Nanobody design against Klebsiella pneumoniae RamA

The target is RamA, a transcriptional activator from Klebsiella pneumoniae. Its site is mostly helical, with acidic and basic side chains lying alongside leucines and aromatic rings.

Target sequence: MTISAQVIDTIVEWIDDNLHQPLRIDDIARHAGYSKWHLQRLFLQYKGESLGRYIRERKLLLAARDLRDTDQRVYDICLKYGFDSQQTFTRVFTRTFNQPPGAYRKENHSRAH

Starting nanobody: EVQLVESGGGLVQPGGSLRLSCAASGFGFRYLAMGWFRQAPGQEREFVALIRGISDRTDYSDSARGRFTISRDNAKNTVYLQMNSLKPEDTGVYFCAASLGHRGRSAEEYDYWGQGTQVTVSS

Modelled complex:
């Protein structure tokens, strides 16, 4: 019990350190030495949310920071975080932040150097 | 957009205690690593403590370890620093900071900062 929770916390920390690139659940499971099913079950049990949701919401937060802090095109930010399409990214982003990525940038952008 | 507001600073006698609070607004507080830094006049900001998002693992500077405790309350979007056994050397402005990515003891790794709250430990 305690050992499994410690392993999940270590995996969370590894995920957090690798969010700057596409992450697939398969890749995380391979890194951790678990089956995909076992990893997702343990993560839900110990963290109270699905692994997929955790990764997506963390990536949306990082995308919002990139919109604020850089001049990267919305398309390039979408690709950076592994969203299937800009249309999908825009829909999920808008649901989360209550405005599309372009409007979010306009309202929050700090000038890049 | 994450905004951080510190409170709880003040004047305290050596050996005394203070509890600092940092209220956060914006989406995703539970995912943020939270840190406390302090700055004495004429000095650079120095790391005091951090607590990671989700895992809640903590780290402390050598000067804070054993005396200070960082904690968080995700329901209130708030991080705390309990400071015990305060010394005049602890005097300074205490800043709350938040990080989305790689985070450690360096101020450069933190993406959002509060305005600071003054702590004065008077001998």
């Amino acid at each position: 019990m305690t050992i499994s929770a410690q392993v999940i916390d270590t995996i969370v920390e590894w995920i957090d350190d690798n969010l700057h690139q596409p992450l697939r659940i398969d890749d995380i499971a391979r890194h951790a030495g678990y089956s995909k099913w076992h990893l997702q079950r343990l993560f839900l049990q110990y963290k109270g949310e699905s692994l997929g949701r955790y990764i997506r919401e963390r990536k949306l937060l990082l995308a919002a920071r990139d919109l604020r802090d850089t001049d990267q095109r919305v398309y390039d930010i979408c690709l950076k975080y592994g969203f299937d399409s800009q249309q999908t990214f825009t829909r999920v982003f808008t649901r989360t932040f209550n405005q599309p990525p372009g409007a979010y940038r306009k309202e929050n952008h700090s000038r890049a150097h | 957009e994450v905004q951080l507001v510190e409170s709880g600073g003040g004047l305290v006698q050596p050996g005394g205690s203070l509890r600092l609070s940092c209220a956060a607004s914006g989406f995703g507080f539970r995912y943020l690593a939270m840190g406390w830094f302090r700055q004495a006049p004429g000095q650079e900001r120095e790391f005091v403590a951090l607590i990671r998002g989700i895992s809640d693992r903590t780290d402390y500077s050598d000067s804070a370890r054993g005396r200070f405790t960082i904690s968080r309350d995700n329901a209130k979007n708030t991080v705390y620093l309990q400071m015990n056994s305060l010394k005049p050397e602890d005097t300074g402005v205490y800043f709350c900071a938040a990080s989305l990515g790689h985070r450690g003891r360096s101020a450069e790794e933190y993406d959002y900062w509060g305005q600071g709250t003054q702590v004065t430990v008077s001998s």

All structures and changes in binding described here are computed, not measured. Residues are numbered sequentially along each chain, not by an antibody scheme. Each round makes one or more swaps in the binder and is compared with the reference, the best design so far.

1. What happens with F27→Q in CDR1 and G101→E in CDR3? Result: The pair is predicted to be neutral, and the starting design remains the reference. Binder F27 lies against target E57, L61, T96 and F97, whereas glutamine reaches only F97. The new E101 packs against target L62 and forms a salt bridge with R65, where glycine has no steady contact. Gain and loss may cancel.

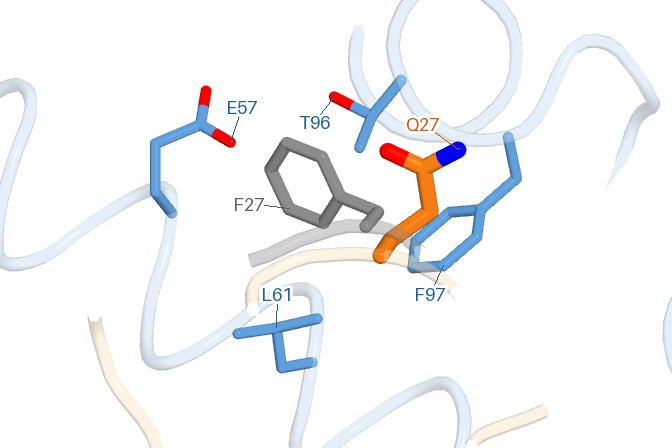
F27→Q beside target E57, L61, T96 and F97, with the old side chain gray, the new one orange and target residues blue. Only one of the repeated predictions is pictured each time, with dashes for its possible hydrogen bonds; the text counts only contacts that most of the models share.

2. How does F27→I fare alongside R103→F in CDR3? Result: Predicted binding is unchanged, and neither swap is kept. Isoleucine retains only target F97 from the patch the ring covers. Binder position 103 trades a salt bridge with target D17 for packing against D16, which suggests that this charge pair is dispensable.

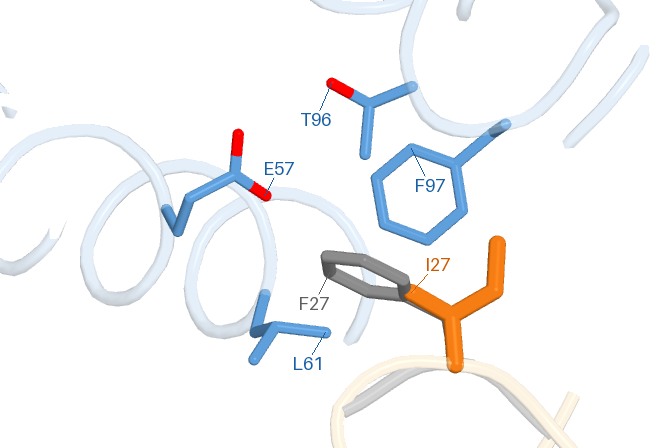
F27→I with target E57, L61, T96 and F97.

3. What does Y31→E do in CDR1? Result: It is predicted to be strongly deleterious and is discarded. Binder Y31 rests among target E49, Y54, E57, R58 and L61, hydrogen bonding to both glutamates. The variant cannot be placed reliably on RamA. A likely reason is that the swap removes a well-packed ring and brings negative charge next to acidic side chains.

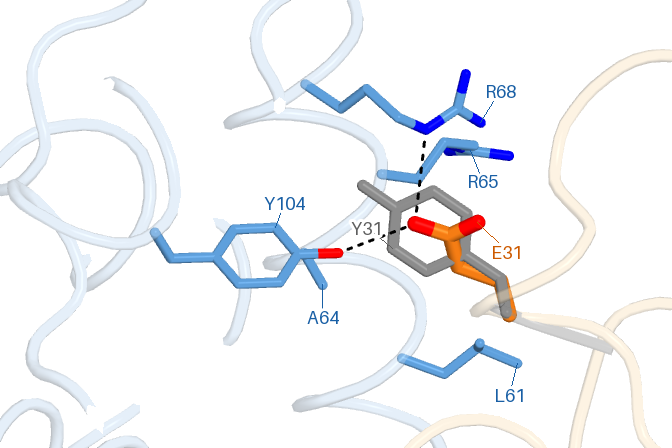
Y31→E, with the old binder laid onto the new pose, near target L61, A64, R65, R68 and Y104.

4. What follows from F27→N together with L100→R in CDR3? Result: Predicted binding is greatly reduced, so the reference stands. Binder L100 normally sits against target L61, L62 and R65, its backbone hydrogen bonded to R58. The variant has no dependable binding geometry. Arginine plausibly suits this greasy, positively charged patch poorly, but the ring at binder position 27 is also gone, so neither swap can be blamed alone.

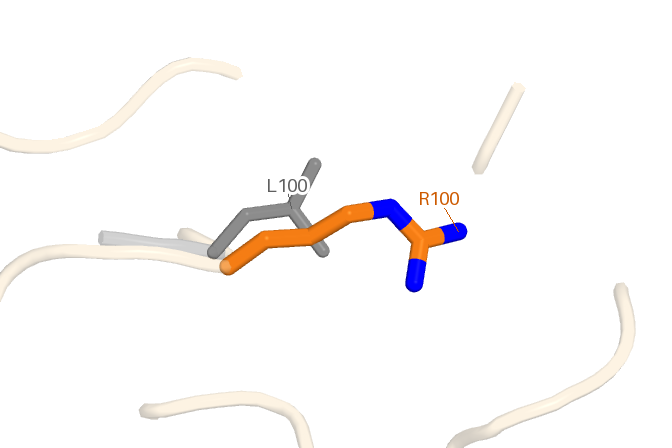
L100→R, with the old binder superimposed on the new pose.

5. What is the effect of L100→V alone? Result: The swap is computed to be favorable, and this design becomes the reference. Valine keeps the backbone hydrogen bond to target R58 and the packing against L61 and L62, though here it does not reach R65. A compact hydrophobic side chain may fit more easily, but the contacts do not clearly explain the gain.

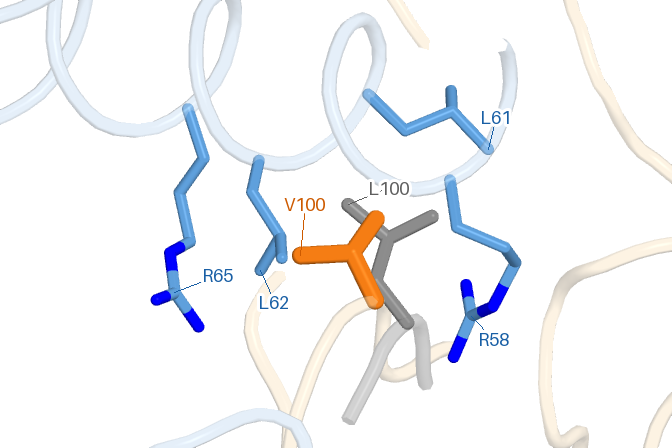
L100→V among target R58, L61, L62 and R65.

6. How does the design respond to R103→S? Result: The swap is predicted to be neutral and is not retained. In the current reference, binder R103 has no persistent target contact, and serine makes none either. Shortening the side chain therefore seems to cost little.

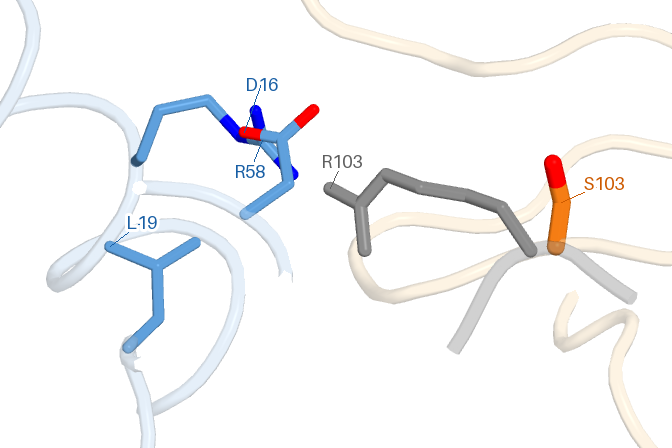
R103→S near target D16, L19 and R58.

7. What comes of pairing R52→K in CDR2 with V100→I? Result: The pair is computed to be unfavorable and is dropped. Lysine preserves the packing and salt bridge with target E13. Isoleucine keeps valine's contacts and adds target R65, while binder D111 loses its backbone hydrogen bond to target R68 and binder S55 leaves target D9. Extra bulk at position 100 may shift the binder, consistent with valine's advantage over leucine, although this round does not separate the swaps.

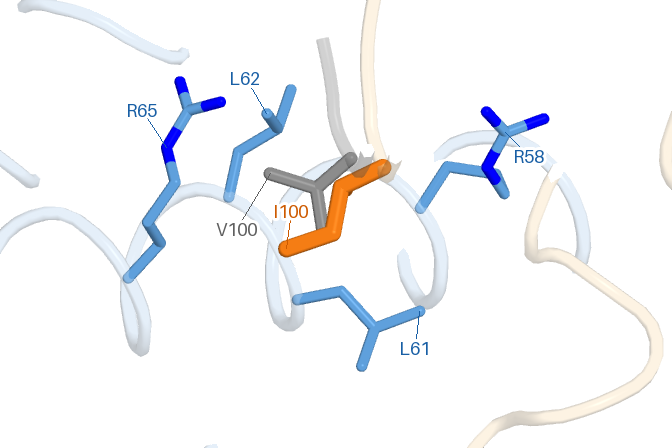
V100→I with target R58, L61, L62 and R65.

8. What about R30→Y in CDR1 with H102→R in CDR3? Result: Predicted binding is unchanged, as is the reference. Binder R30 gives up its salt bridge with target E49, and tyrosine only grazes K47 and E49. Binder H102 has no steady partner in this reference, whereas arginine forms a salt bridge with target D17. That gain may offset the losses, which include the salt bridge from binder R57 to target E13.

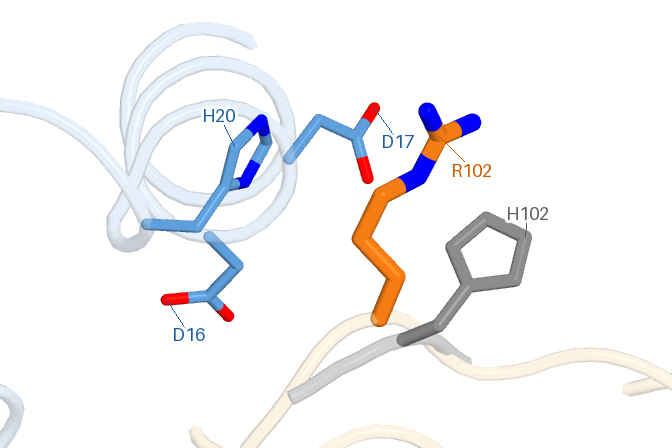
H102→R beside target D16, D17 and H20.

9. What happens when R52→K accompanies H102→N? Result: Predicted binding is improved, and both swaps join V100 in the new reference. Lysine again holds target E13 as arginine does. Asparagine packs against target D16 and hydrogen bonds to it, engaging a position that was idle. Its short amide is a good donor for a carboxylate and is the likelier source of the gain, though it is not tested alone.

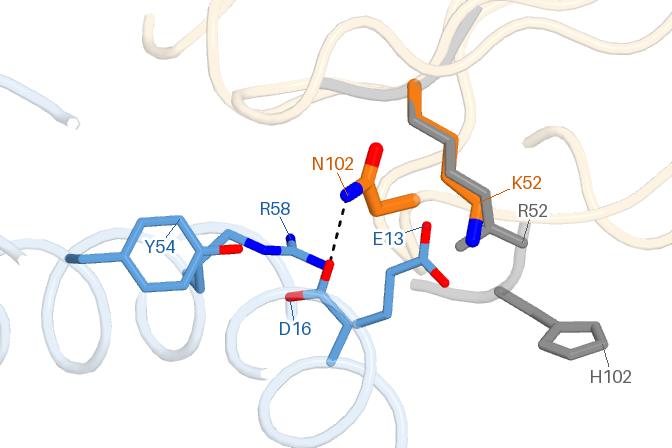
H102→N and R52→K, with the old binder laid onto the new pose, near target E13, D16, Y54 and R58.

10. How do F27→Q and G101→E fare on this reference? Result: The pair is predicted to be beneficial, and both swaps are carried forward. Binder Q27 again touches only target F97. Where glycine merely brushes the surface, E101 forms a salt bridge with target R65, a hydrogen bond to H20 and a backbone hydrogen bond to R58. These hydrogen bonds are absent in round 1, where the same pair is neutral, so the neighboring V100 and N102 may position the loop differently.

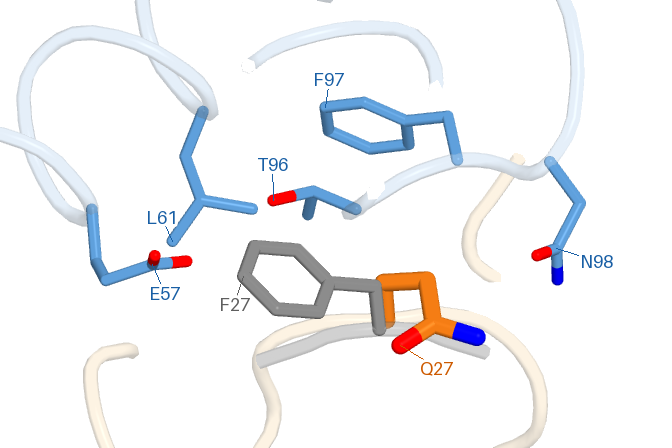
F27→Q with target E57, L61, T96, F97 and N98.

11. What do Y31→F and N102→I do together? Result: They are computed to be highly unfavorable and are rejected. Phenylalanine keeps the ring's packing but lacks the hydroxyl that bonds to target E49. Isoleucine loses the hydrogen bond to target D16 and lies against E13, whose salt bridge with binder K52 disappears. Depriving these carboxylates of polar partners probably explains the cost, though each swap's share is unknown.

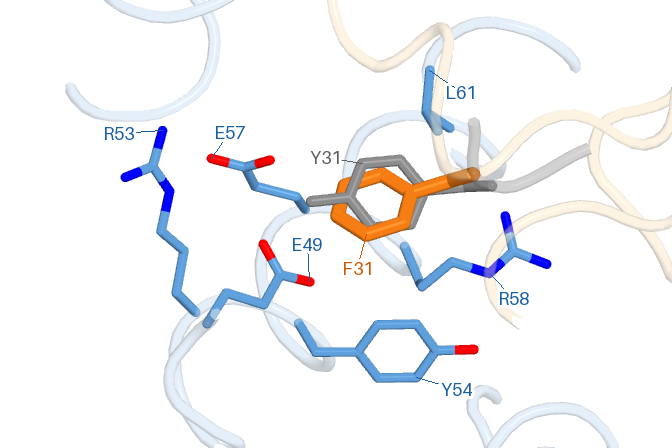
Y31→F among target E49, R53, Y54, E57, R58 and L61.

12. What is the outcome of S55→Y in CDR2 with V100→Q? Result: Predicted binding is sharply reduced, and the reference holds. In the reference, the small binder S55 lies against target D9, and V100 against target L61, L62 and R65. The variant's placement is too uncertain for its contacts to be read. Tyrosine may crowd the first spot, glutamine may be too polar for the second, or both.

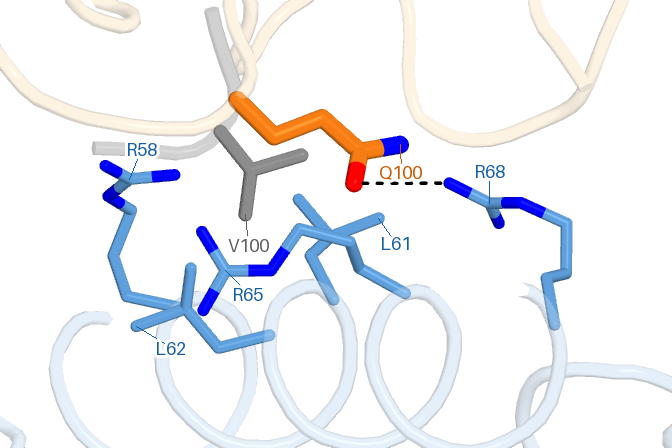
V100→Q with target R58, L61, L62, R65 and R68.

13. How do I54→L and R57→H, both in CDR2, affect the design? Result: They are predicted to be neutral and are not adopted. Leucine covers target V12, K47 and Y54 as isoleucine does, without the backbone hydrogen bond to K47. Histidine loses the arginine's links to target Q6, D9, T10 and E13. The contacts do not explain why so much can go at no apparent cost.

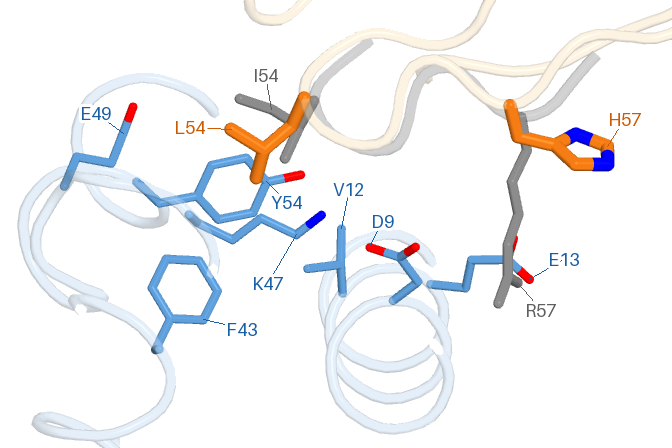
I54→L and R57→H near target D9, V12, E13, K47 and Y54.

14. What if Q27→F and K52→R restore the starting residues at these positions? Result: Predicted binding is unchanged, so the reference keeps Q27 and K52. Phenylalanine regains target E57, L61 and T96, and arginine maintains the salt bridge with target E13. This variant differs from the round 5 design only by E101 and N102, which points to those CDR3 residues as the main source of the gains since then.

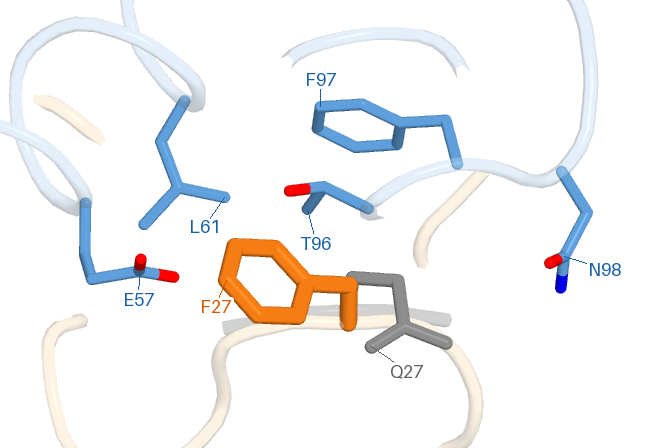
Q27→F beside target E57, L61, T96, F97 and N98.

15. What follows from Q27→Y with Y112→Q in CDR3? Result: The pair is predicted to be neutral, leaving the reference in place. Binder Y27 hydrogen bonds to target E57 and lies against L61, T96 and F97. Binder Y112 rests on target R68, which glutamine scarcely reaches, and binder D111 loses its backbone hydrogen bond to that arginine. The effects may balance, or both may be small.

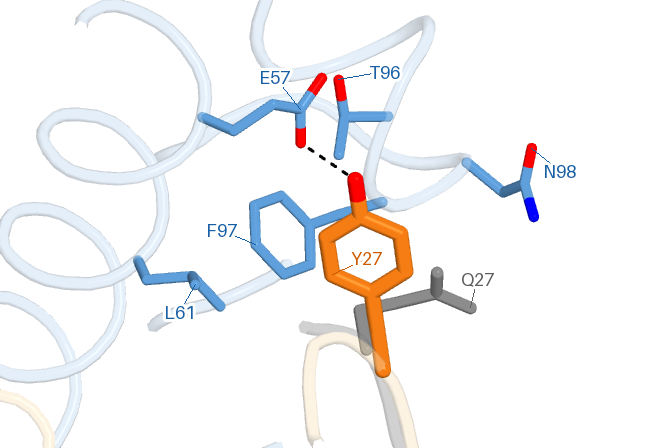
Q27→Y with target E57, L61, T96, F97 and N98.

The best design overall is the reference from round 10, carrying F27→Q, R52→K, L100→V, G101→E and H102→N. Its predicted binding is greatly improved over the start, and its interface is modelled with confidence.

Final nanobody: EVQLVESGGGLVQPGGSLRLSCAASGQGFRYLAMGWFRQAPGQEREFVALIKGISDRTDYSDSARGRFTISRDNAKNTVYLQMNSLKPEDTGVYFCAASVENRGRSAEEYDYWGQGTQVTVSS

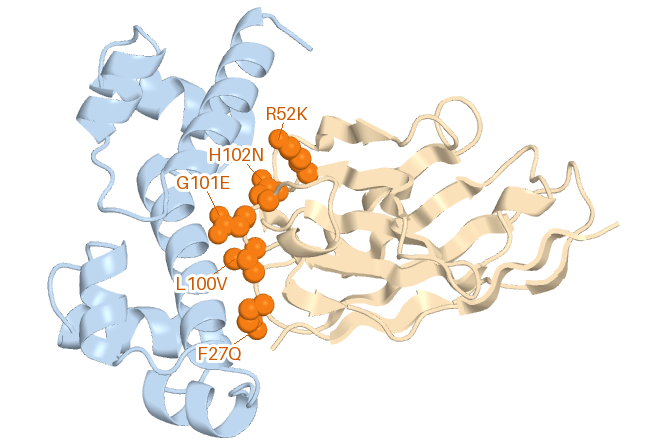
The final complex, with RamA pale blue, the nanobody pale orange and the side chains that differ from the start as orange spheres.

Against RamA, the predictions favor an interface carried by binder Y31 and CDR3 positions 100 to 102. Tyrosine at 31 supplies both a ring for packing and a hydroxyl for target E49. Position 100 does best with a compact hydrophobic valine against target L61 and L62. Beside it, the favored combination is glutamate at 101, facing target R65 and H20, and asparagine at 102, facing target D16.

In CDR2, either lysine or arginine at 52 pairs with target E13, and either isoleucine or leucine at 54 covers target V12 and Y54. Binder positions 27 and 103 appear tolerant, and extra contacts at 27 bring no evident gain in predicted binding. The predictions argue against glutamate at 31, and against stripping the polar groups from 31 and 102 together. They also discourage larger, polar or charged residues at 100, although apart from leucine that evidence comes from paired swaps.